# Redesigning a minibinder for a bacterial DUF35 protein

The target is a bacterial DUF35 domain-containing protein.

Target sequence: MSLPVVNYLKLPEGEDPYLEGHKCSNCGSIFLGERNVCSNCFSRDTIEAVKLSNTGKLYSYSIVFRSFPGIDVPYISAIVDLDGGGTVKGNLIDCEPDPEKIKFDMPVEVVFDDALGRKDKDGNSYISYFFKPIS

Starting minibinder: GPNPTPPLSLYPGSGELKESYEDYRNLKKILESMSEEEREEFLEIIEDMKEAESPSELAELAKEIAEEFEQVAVEFMLDRNGRVVIIITLL

Predicted complex (target, then binder):
């Protein structure tokens, strides 16, 4: 059994993984956490769960060249504006960690994969999401 | 098209960039952790950053700091206006 690394990553039985957002029908804001009041426009009972797109555009990034022990470096931490709404942070993979190769607004896709060998205490694997350039 | 100006969608909890790096006070402690020779080498790389002509040159210098000084965490950030921030934190 594989576990999601975060609550907004959904692993339905027999279906593809997806990221879940919570969209306000009054203002269109999308959040990753469940709520009954929109924190943007303060409407009540206007929030519904939606599947987020698996494509988006790179909004911002950083390159981590050293972090705590046990974390493989370098890696690219990215903030992505998903098509149709939702802004999500995650690692950008399959891209050189070089400012000349990482372009703002470049198209990216969401991919789901093993969380780099991470296991819980019972040996269950984790599934994470990553961003990948669309070539 | 260009990103519209509506209120920012909040990314709840798990990816927020809420960590602060206390660069100046951390720099003093970083330098105190180094020998005189290490401090001279570190400061030479910092001076080379002033001569850098591109974000890629700055990224290479940040990488060099990470490779030579294992006591520090190193993160390179570039914003949409071309501003580079290199965050160096004592581990």
């Amino acid at each position: 059994m594989s576990l999601p690394v975060v609550n907004y990553l959904k692993l339905p039985e027999g279906e593809d993984p997806y990221l879940e957002g919570h969209k306000c029908s009054n203002c269109g804001s999308i959040f990753l956490g469940e709520r009954n009041v929109c924190s943007n426009c303060f409407s009540r009972d206007t929030i519904e769960a939606v599947k987020l797109s698996n494509t988006g555009k790179l909004y911002s990034y950083s390159i981590v060249f050293r972090s705590f022990p046990g974390i493989d470096v370098p890696y690219i931490s990215a903030i992505v504006d998903l098509d149709g709404g939702g802004t999500v942070k995650g690692n950008l993979i399959d891209c050189e960690p070089d400012p000349e190769k990482i372009k703002f607004d470049m198209p990216v896709e969401v991919v789901f994969d093993d969380a780099l060998g991470r296991k819980d205490k019972d040996g269950n694997s984790y599934i994470s999401y990553f961003f990948k350039p669309i070539s | 098209g260009p990103n519209p100006t509506p209120p920012l969608s909040l990314y709840p909890g798990s990816g927020e960039l809420k960590e602060s790096y206390e660069d100046y006070r951390n720099l003093k402690k970083i330098l105190e952790s180094m020998s005189e020779e290490e401090r001279e080498e570190f400061l030479e790389i910092i001076e080379d950053m002033k001569e850098a002509e591109s974000p890629s040159e700055l990224a290479e210098l940040a990488k060099e700091i990470a490779e030579e000084f294992e006591q520090v965490a190193v993160e390179f950030m570039l914003d949409r206006n071309g501003r580079v921030v290199i965050i160096i934190t004592l581990l």

All the structures here, and every shift in binding, come from computation rather than experiment.

## The outskirts of the interface

The first design makes the substitution P7→T in the binder's strand 1, where the proline has no lasting contact with the target. The result is a predicted loss. T7 makes no stable contact either, but the binder shifts, losing hydrogen bonds from its S56 to target D98 and from its R80 to the backbone of target L58 and Y59. The effect is probably indirect, and the starting design remains the current lead.

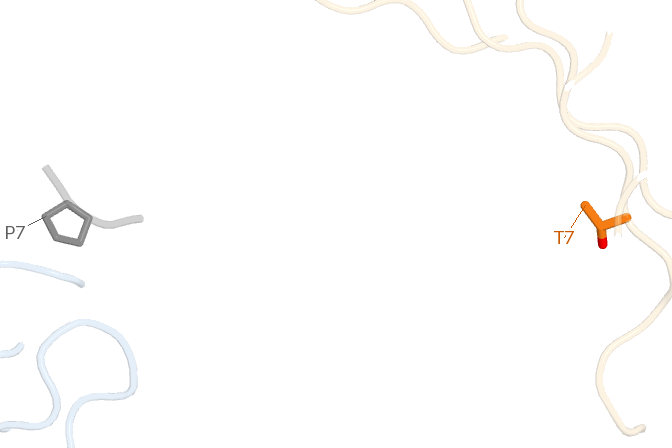
P7→T with the old binder overlaid on the new pose, the old side chain gray and the new one orange; target residues, blue in the close-ups, are too distant to appear here. The close-ups each come from a single predicted structure, whose polar contacts are dashed; the text follows the consensus of the predictions, so the two can differ.

N26→S changes a residue in binder helix 1 that also sits outside the interface. The modelled interaction gets stronger. S26 stays clear of the target, while the binder repositions and its V74 stops packing against target F65. These contacts do not explain the gain. N26→S is carried forward in the current lead.

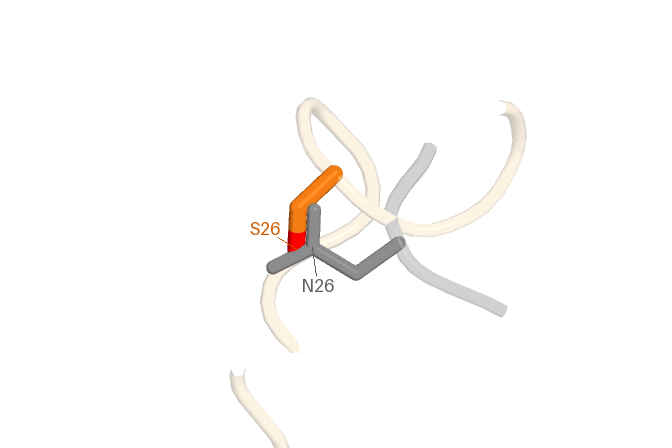
N26→S, with no target residue near enough to draw.

## Helix 3, strand 3 and the loops

The next design combines P2→L, A66→Y, E75→D and L91→M. Binder P2 has no regular partner, while A66, in helix 3, rests on target F65 and makes a backbone hydrogen bond to target R66. In strand 3, E75 hydrogen-bonds to target S62 and lies against V64, and the binder's terminal L91 touches target F68.

The predicted loss is large, and no reliable bound arrangement emerges. Tyrosine may be too bulky for the alanine's place, and aspartate too short to reach S62, but neither is tested alone.

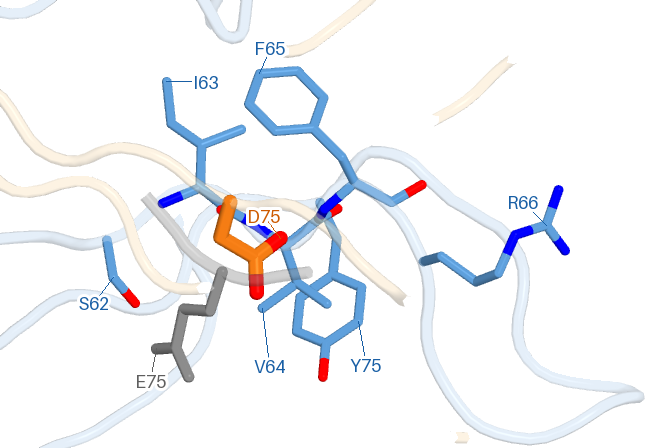
E75→D overlaid on the earlier design's pose, with target residues including S62, V64 and F65.

F69→L and V74→W come as a pair. The binder's loop residue F69 only grazes target R66, whereas V74 pairs its backbone with those of target F65 and R66. Together they are expected to reduce affinity sharply, and the binder's placement becomes uncertain. Valine suits a β-strand, and a large indole could disturb the pairing, though F69→L may contribute.

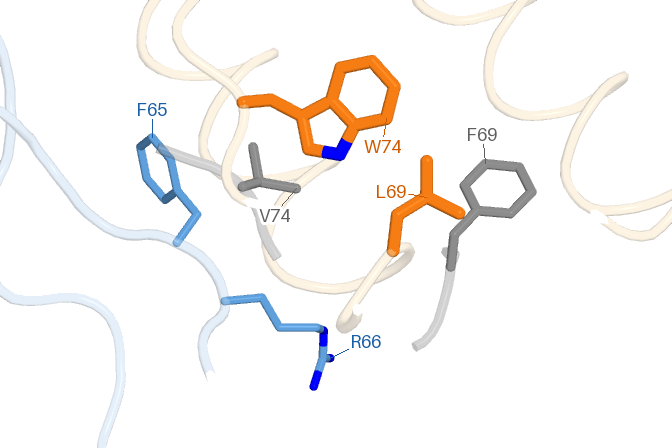
V74→W and F69→L superimposed on the earlier pose, beside target F65 and R66.

Another design groups K63→Y, F69→L, E75→L and F76→L. Binder K63 leans on target F65, F69 skims target R66, and E75 meets target S62 and V64. Binder F76 pairs its backbone with target I63 and nestles among I63, F65 and P99.

The modelled interaction gets much weaker, leaving no trustworthy structure to inspect. Leucine can neither make glutamate's hydrogen bond nor match phenylalanine's broad surface, so several causes are plausible.

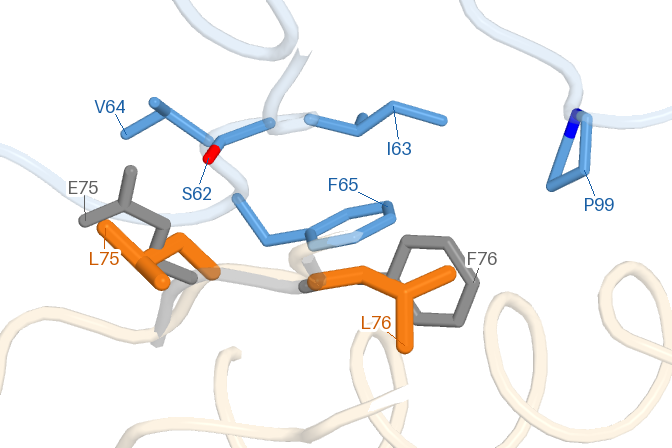
F76→L and E75→L with target S62, I63, V64, F65 and P99.

N3→P alters the binder's N-terminal loop, where the asparagine has no persistent target contact. It is expected to reduce affinity. The proline finds no partner either, and although the binder moves, the contacts offer no explanation. The current lead still carries only N26→S.

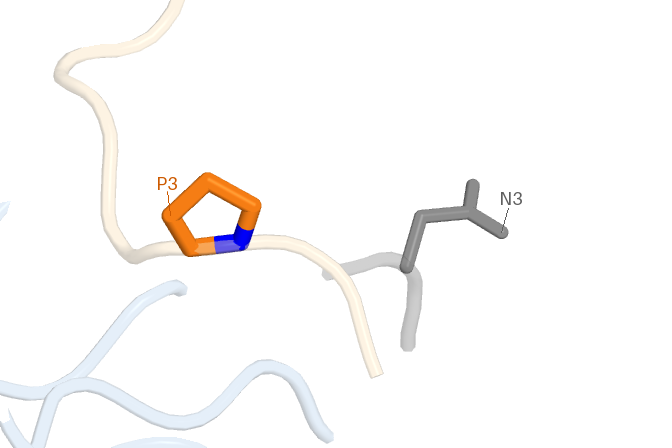
N3→P with the old binder overlaid on the new pose and no target residue in range.

## Along strand 3 to R80

P7→T returns alongside E16→K, M77→V and D79→F. Binder P7 and E16 lie outside the interface, M77 rests against target S62, and D79 just brushes target F104. This combination brings a predicted gain, and all four substitutions join the current lead.

V77 and F79 make much the same contacts as their predecessors, and T7 and K16 have no lasting ones. Valine and phenylalanine both favor β-strands and might stabilize strand 3, but no single substitution can take the credit. P7→T, unfavorable earlier, is at least tolerated in this company.

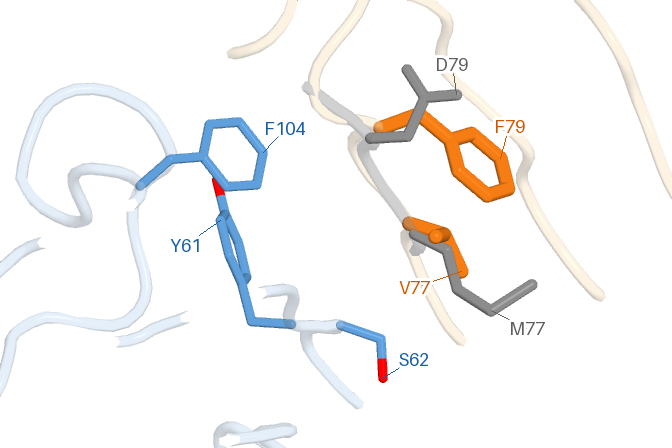
M77→V and D79→F near target Y61, S62 and F104.

V77→I and L78→H change neighbors in strand 3, where V77 touches target S62 and L78 lies against target Y61 and F104. The modelled interaction gets weaker. Both new residues keep those contacts, and H78 even adds backbone pairing and further hydrogen bonding with Y61. Extra hydrogen bonds need not pay off: removing water from histidine beside aromatic rings may cost more than the bonds return. The larger isoleucine could also play a part.

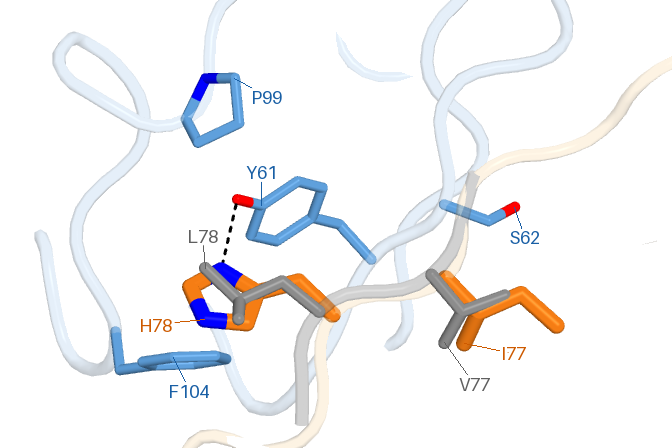
L78→H and V77→I with target Y61, S62, P99 and F104.

V72→W, V74→T, E75→Y and F76→A rewrite much of the same strand. Binder V72 has only a glancing contact with target R66, while V74, E75 and F76 run along the target strand from S62 to R66. A large predicted loss follows, with no dependable model of the complex. Removing the F76 ring probably sacrifices hydrophobic packing, although its effect cannot be separated from the others.

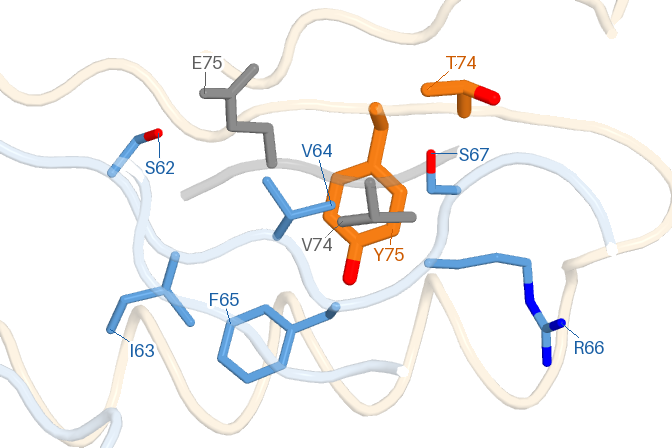
V74→T and E75→Y placed on the earlier pose, alongside target residues S62 through S67.

A73→Y is paired with R80→I. Binder A73 lightly touches target R66 and S67. R80, in the loop after strand 3, hydrogen-bonds to the backbone of target Y59, lies against Y59 and F104, and forms a salt bridge with D105.

This design is expected to reduce affinity greatly. Y73 gains packing against target V64 and S67, but I80 retains only F104, and binder P55 and S56 lose their respective contacts with target P99 and D98. The new aromatic packing apparently cannot make up for the lost interactions.

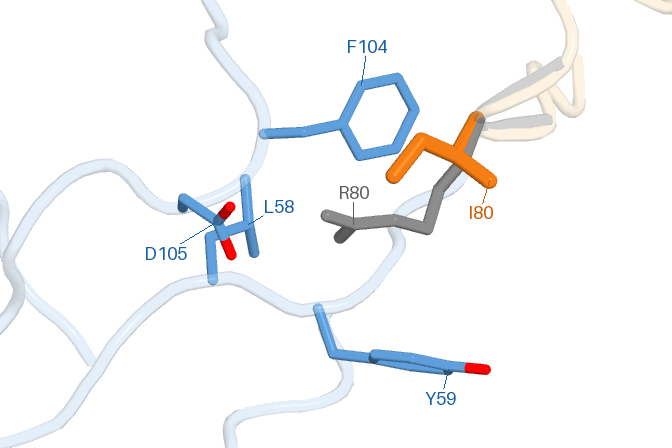
R80→I with target L58, Y59, F104 and D105.

The following design makes I46→L, V77→M, F79→D and T89→I. Binder I46 and T89 do not engage the target, V77 meets target S62, and F79 grazes target F104. The modelled interaction weakens substantially, yet contacts at all four positions stay the same and leave the result unexplained. Restoring the original residues at 77 and 79 may undo some strand stabilization, or the other two substitutions may disturb the binder's fold. The current lead keeps V77 and F79.

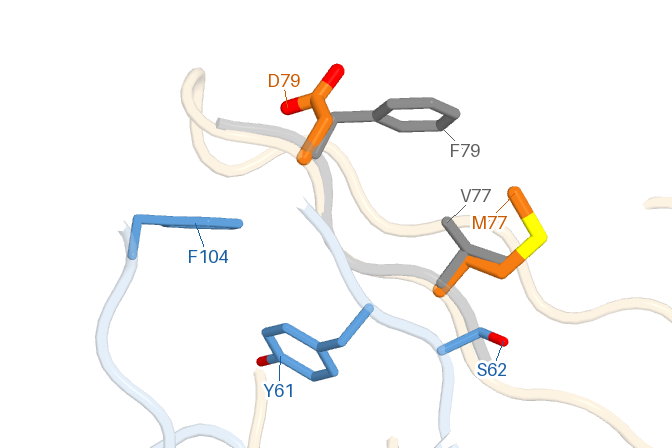
V77→M and F79→D beside target Y61, S62 and F104.

## The patch around target F65 and P99

A59→E and F76→W alter binder residues that share a hydrophobic surface. Both A59, in helix 3, and F76 touch target F65 and P99, and F76 also contacts target I63. The outcome is a large predicted loss.

E59 and W76 keep those contacts and W76 reaches target Y61, but binder P55 lets go of P99 and binder S56 loses its hydrogen bond to target D98. The bigger side chains may push the start of helix 3 away, and glutamate brings a charge to a nonpolar patch.

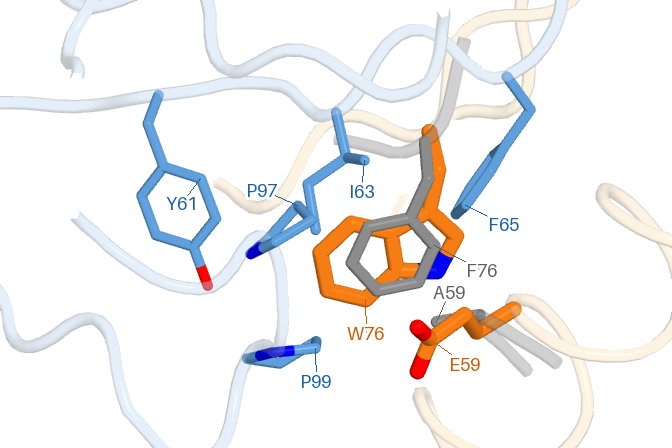
F76→W and A59→E among target Y61, I63, F65, P97 and P99.

A59→V changes only the alanine that sits against target F65 and P99. It is expected to reduce affinity steeply. V59 touches the same partners, but contacts change elsewhere: binder V72 gains a backbone hydrogen bond to target R66, and binder L91 trades target S67 for R66. Since valine is uncharged, tight space is a plausible explanation that also fits A59→E. Valine's poorer fit to a helix could add to the cost.

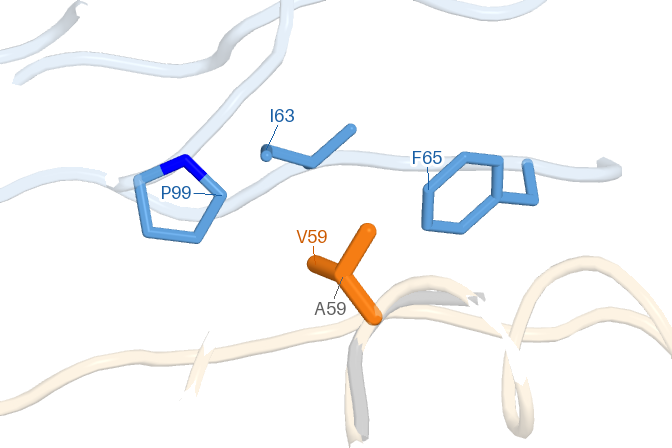
A59→V with target I63, F65 and P99.

## Charged side chains around the interface

P6→V and E70→P remove one proline and introduce another. Binder P6, in strand 1, has no stable target contact, while the loop residue E70 lies against target R66. The pair is expected to enhance affinity, and both enter the current lead.

V6 remains outside the interface and P70 hardly reaches R66, so new contacts do not account for the gain. Proline may stiffen the loop leading into strand 3, or valine may suit strand 1 better.

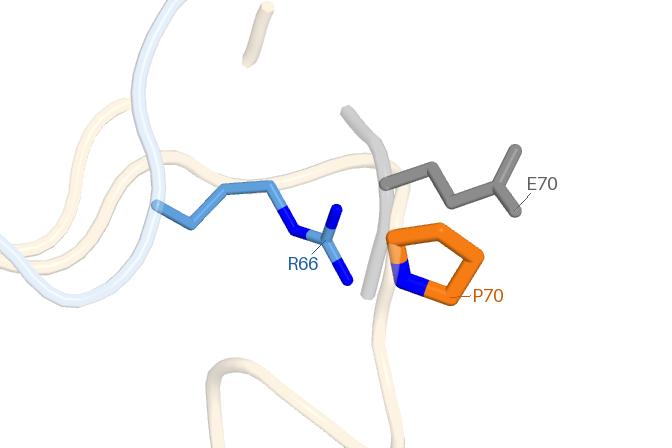
E70→P next to target R66.

E75→Y, now on its own, replaces the binder glutamate that hydrogen-bonds to target S62 and packs against S62 and V64. A predicted loss results. Y75 keeps only V64, and binder V77 also loses touch with S62. The flexible glutamate probably meets the serine's hydroxyl in a way that a rigid ring cannot.

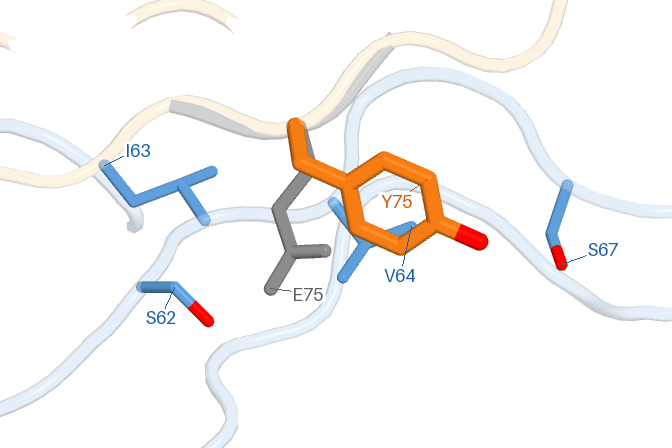
E75→Y with target S62, I63, V64 and S67.

R80→E reverses the charge of the binder arginine, which here hydrogen-bonds to the backbone of target L58 and Y59, rests on Y59 and F104, and pairs with D105. The modelled interaction gets far weaker. E80 keeps only the packing against F104 and puts a negative charge near D105. Repulsion and the missing hydrogen bonds are the likely causes, and the earlier R80→I design also gave up this position's polar contacts.

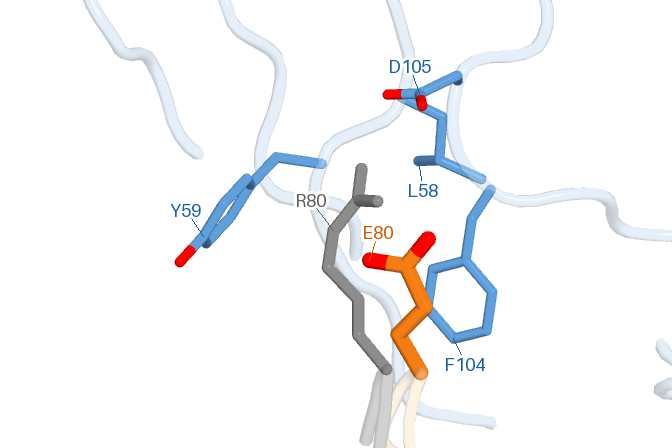
R80→E with target L58, Y59, F104 and D105.

## What this target wants from a binder

The best design overall carries P6→V, P7→T, E16→K, N26→S, E70→P, M77→V and D79→F. Its predicted binding is far better than that of the starting design, and its interface is modelled with confidence.

Final sequence: GPNPTVTLSLYPGSGKLKESYEDYRSLKKILESMSEEEREEFLEIIEDMKEAESPSELAELAKEIAEEFPQVAVEFVLFRNGRVVIIITLL

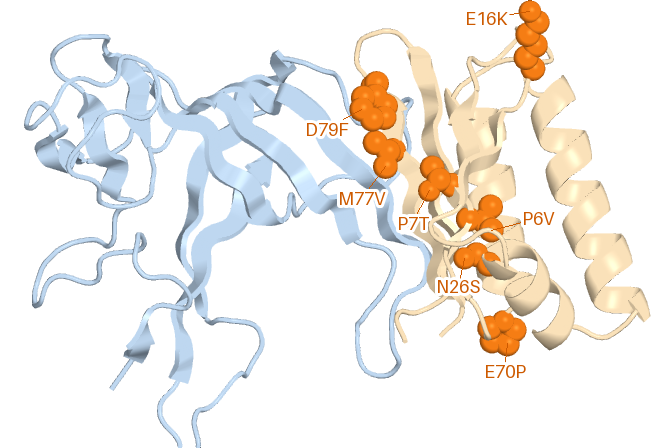
The whole final complex, with the target pale blue, the binder pale orange and side chains that differ from the start shown as orange spheres.

The predictions favor a binder strand that pairs with target I63, F65 and R66 through the backbones of binder V74 and F76. Along that strand, they favor glutamate at 75 to reach target S62, and an arginine just beyond it at 80 to meet target D105 and the backbone of L58 and Y59. Valine at 74, phenylalanine at 76 and a nonpolar leucine at 78, facing target Y61 and F104, also look worth keeping, though these are only changed in combinations.

In helix 3, the models prefer a small alanine at 59. Binder A62, K63 and A66 help cover target F65, while P55 and S56 engage target P99 and D98.

The predictions argue against added bulk at binder position 59, a negative charge at 80 and wholesale rewriting of positions 72 to 76. The predicted gains come from changes outside the interface or at its margins, which leave the main contacting residues in place.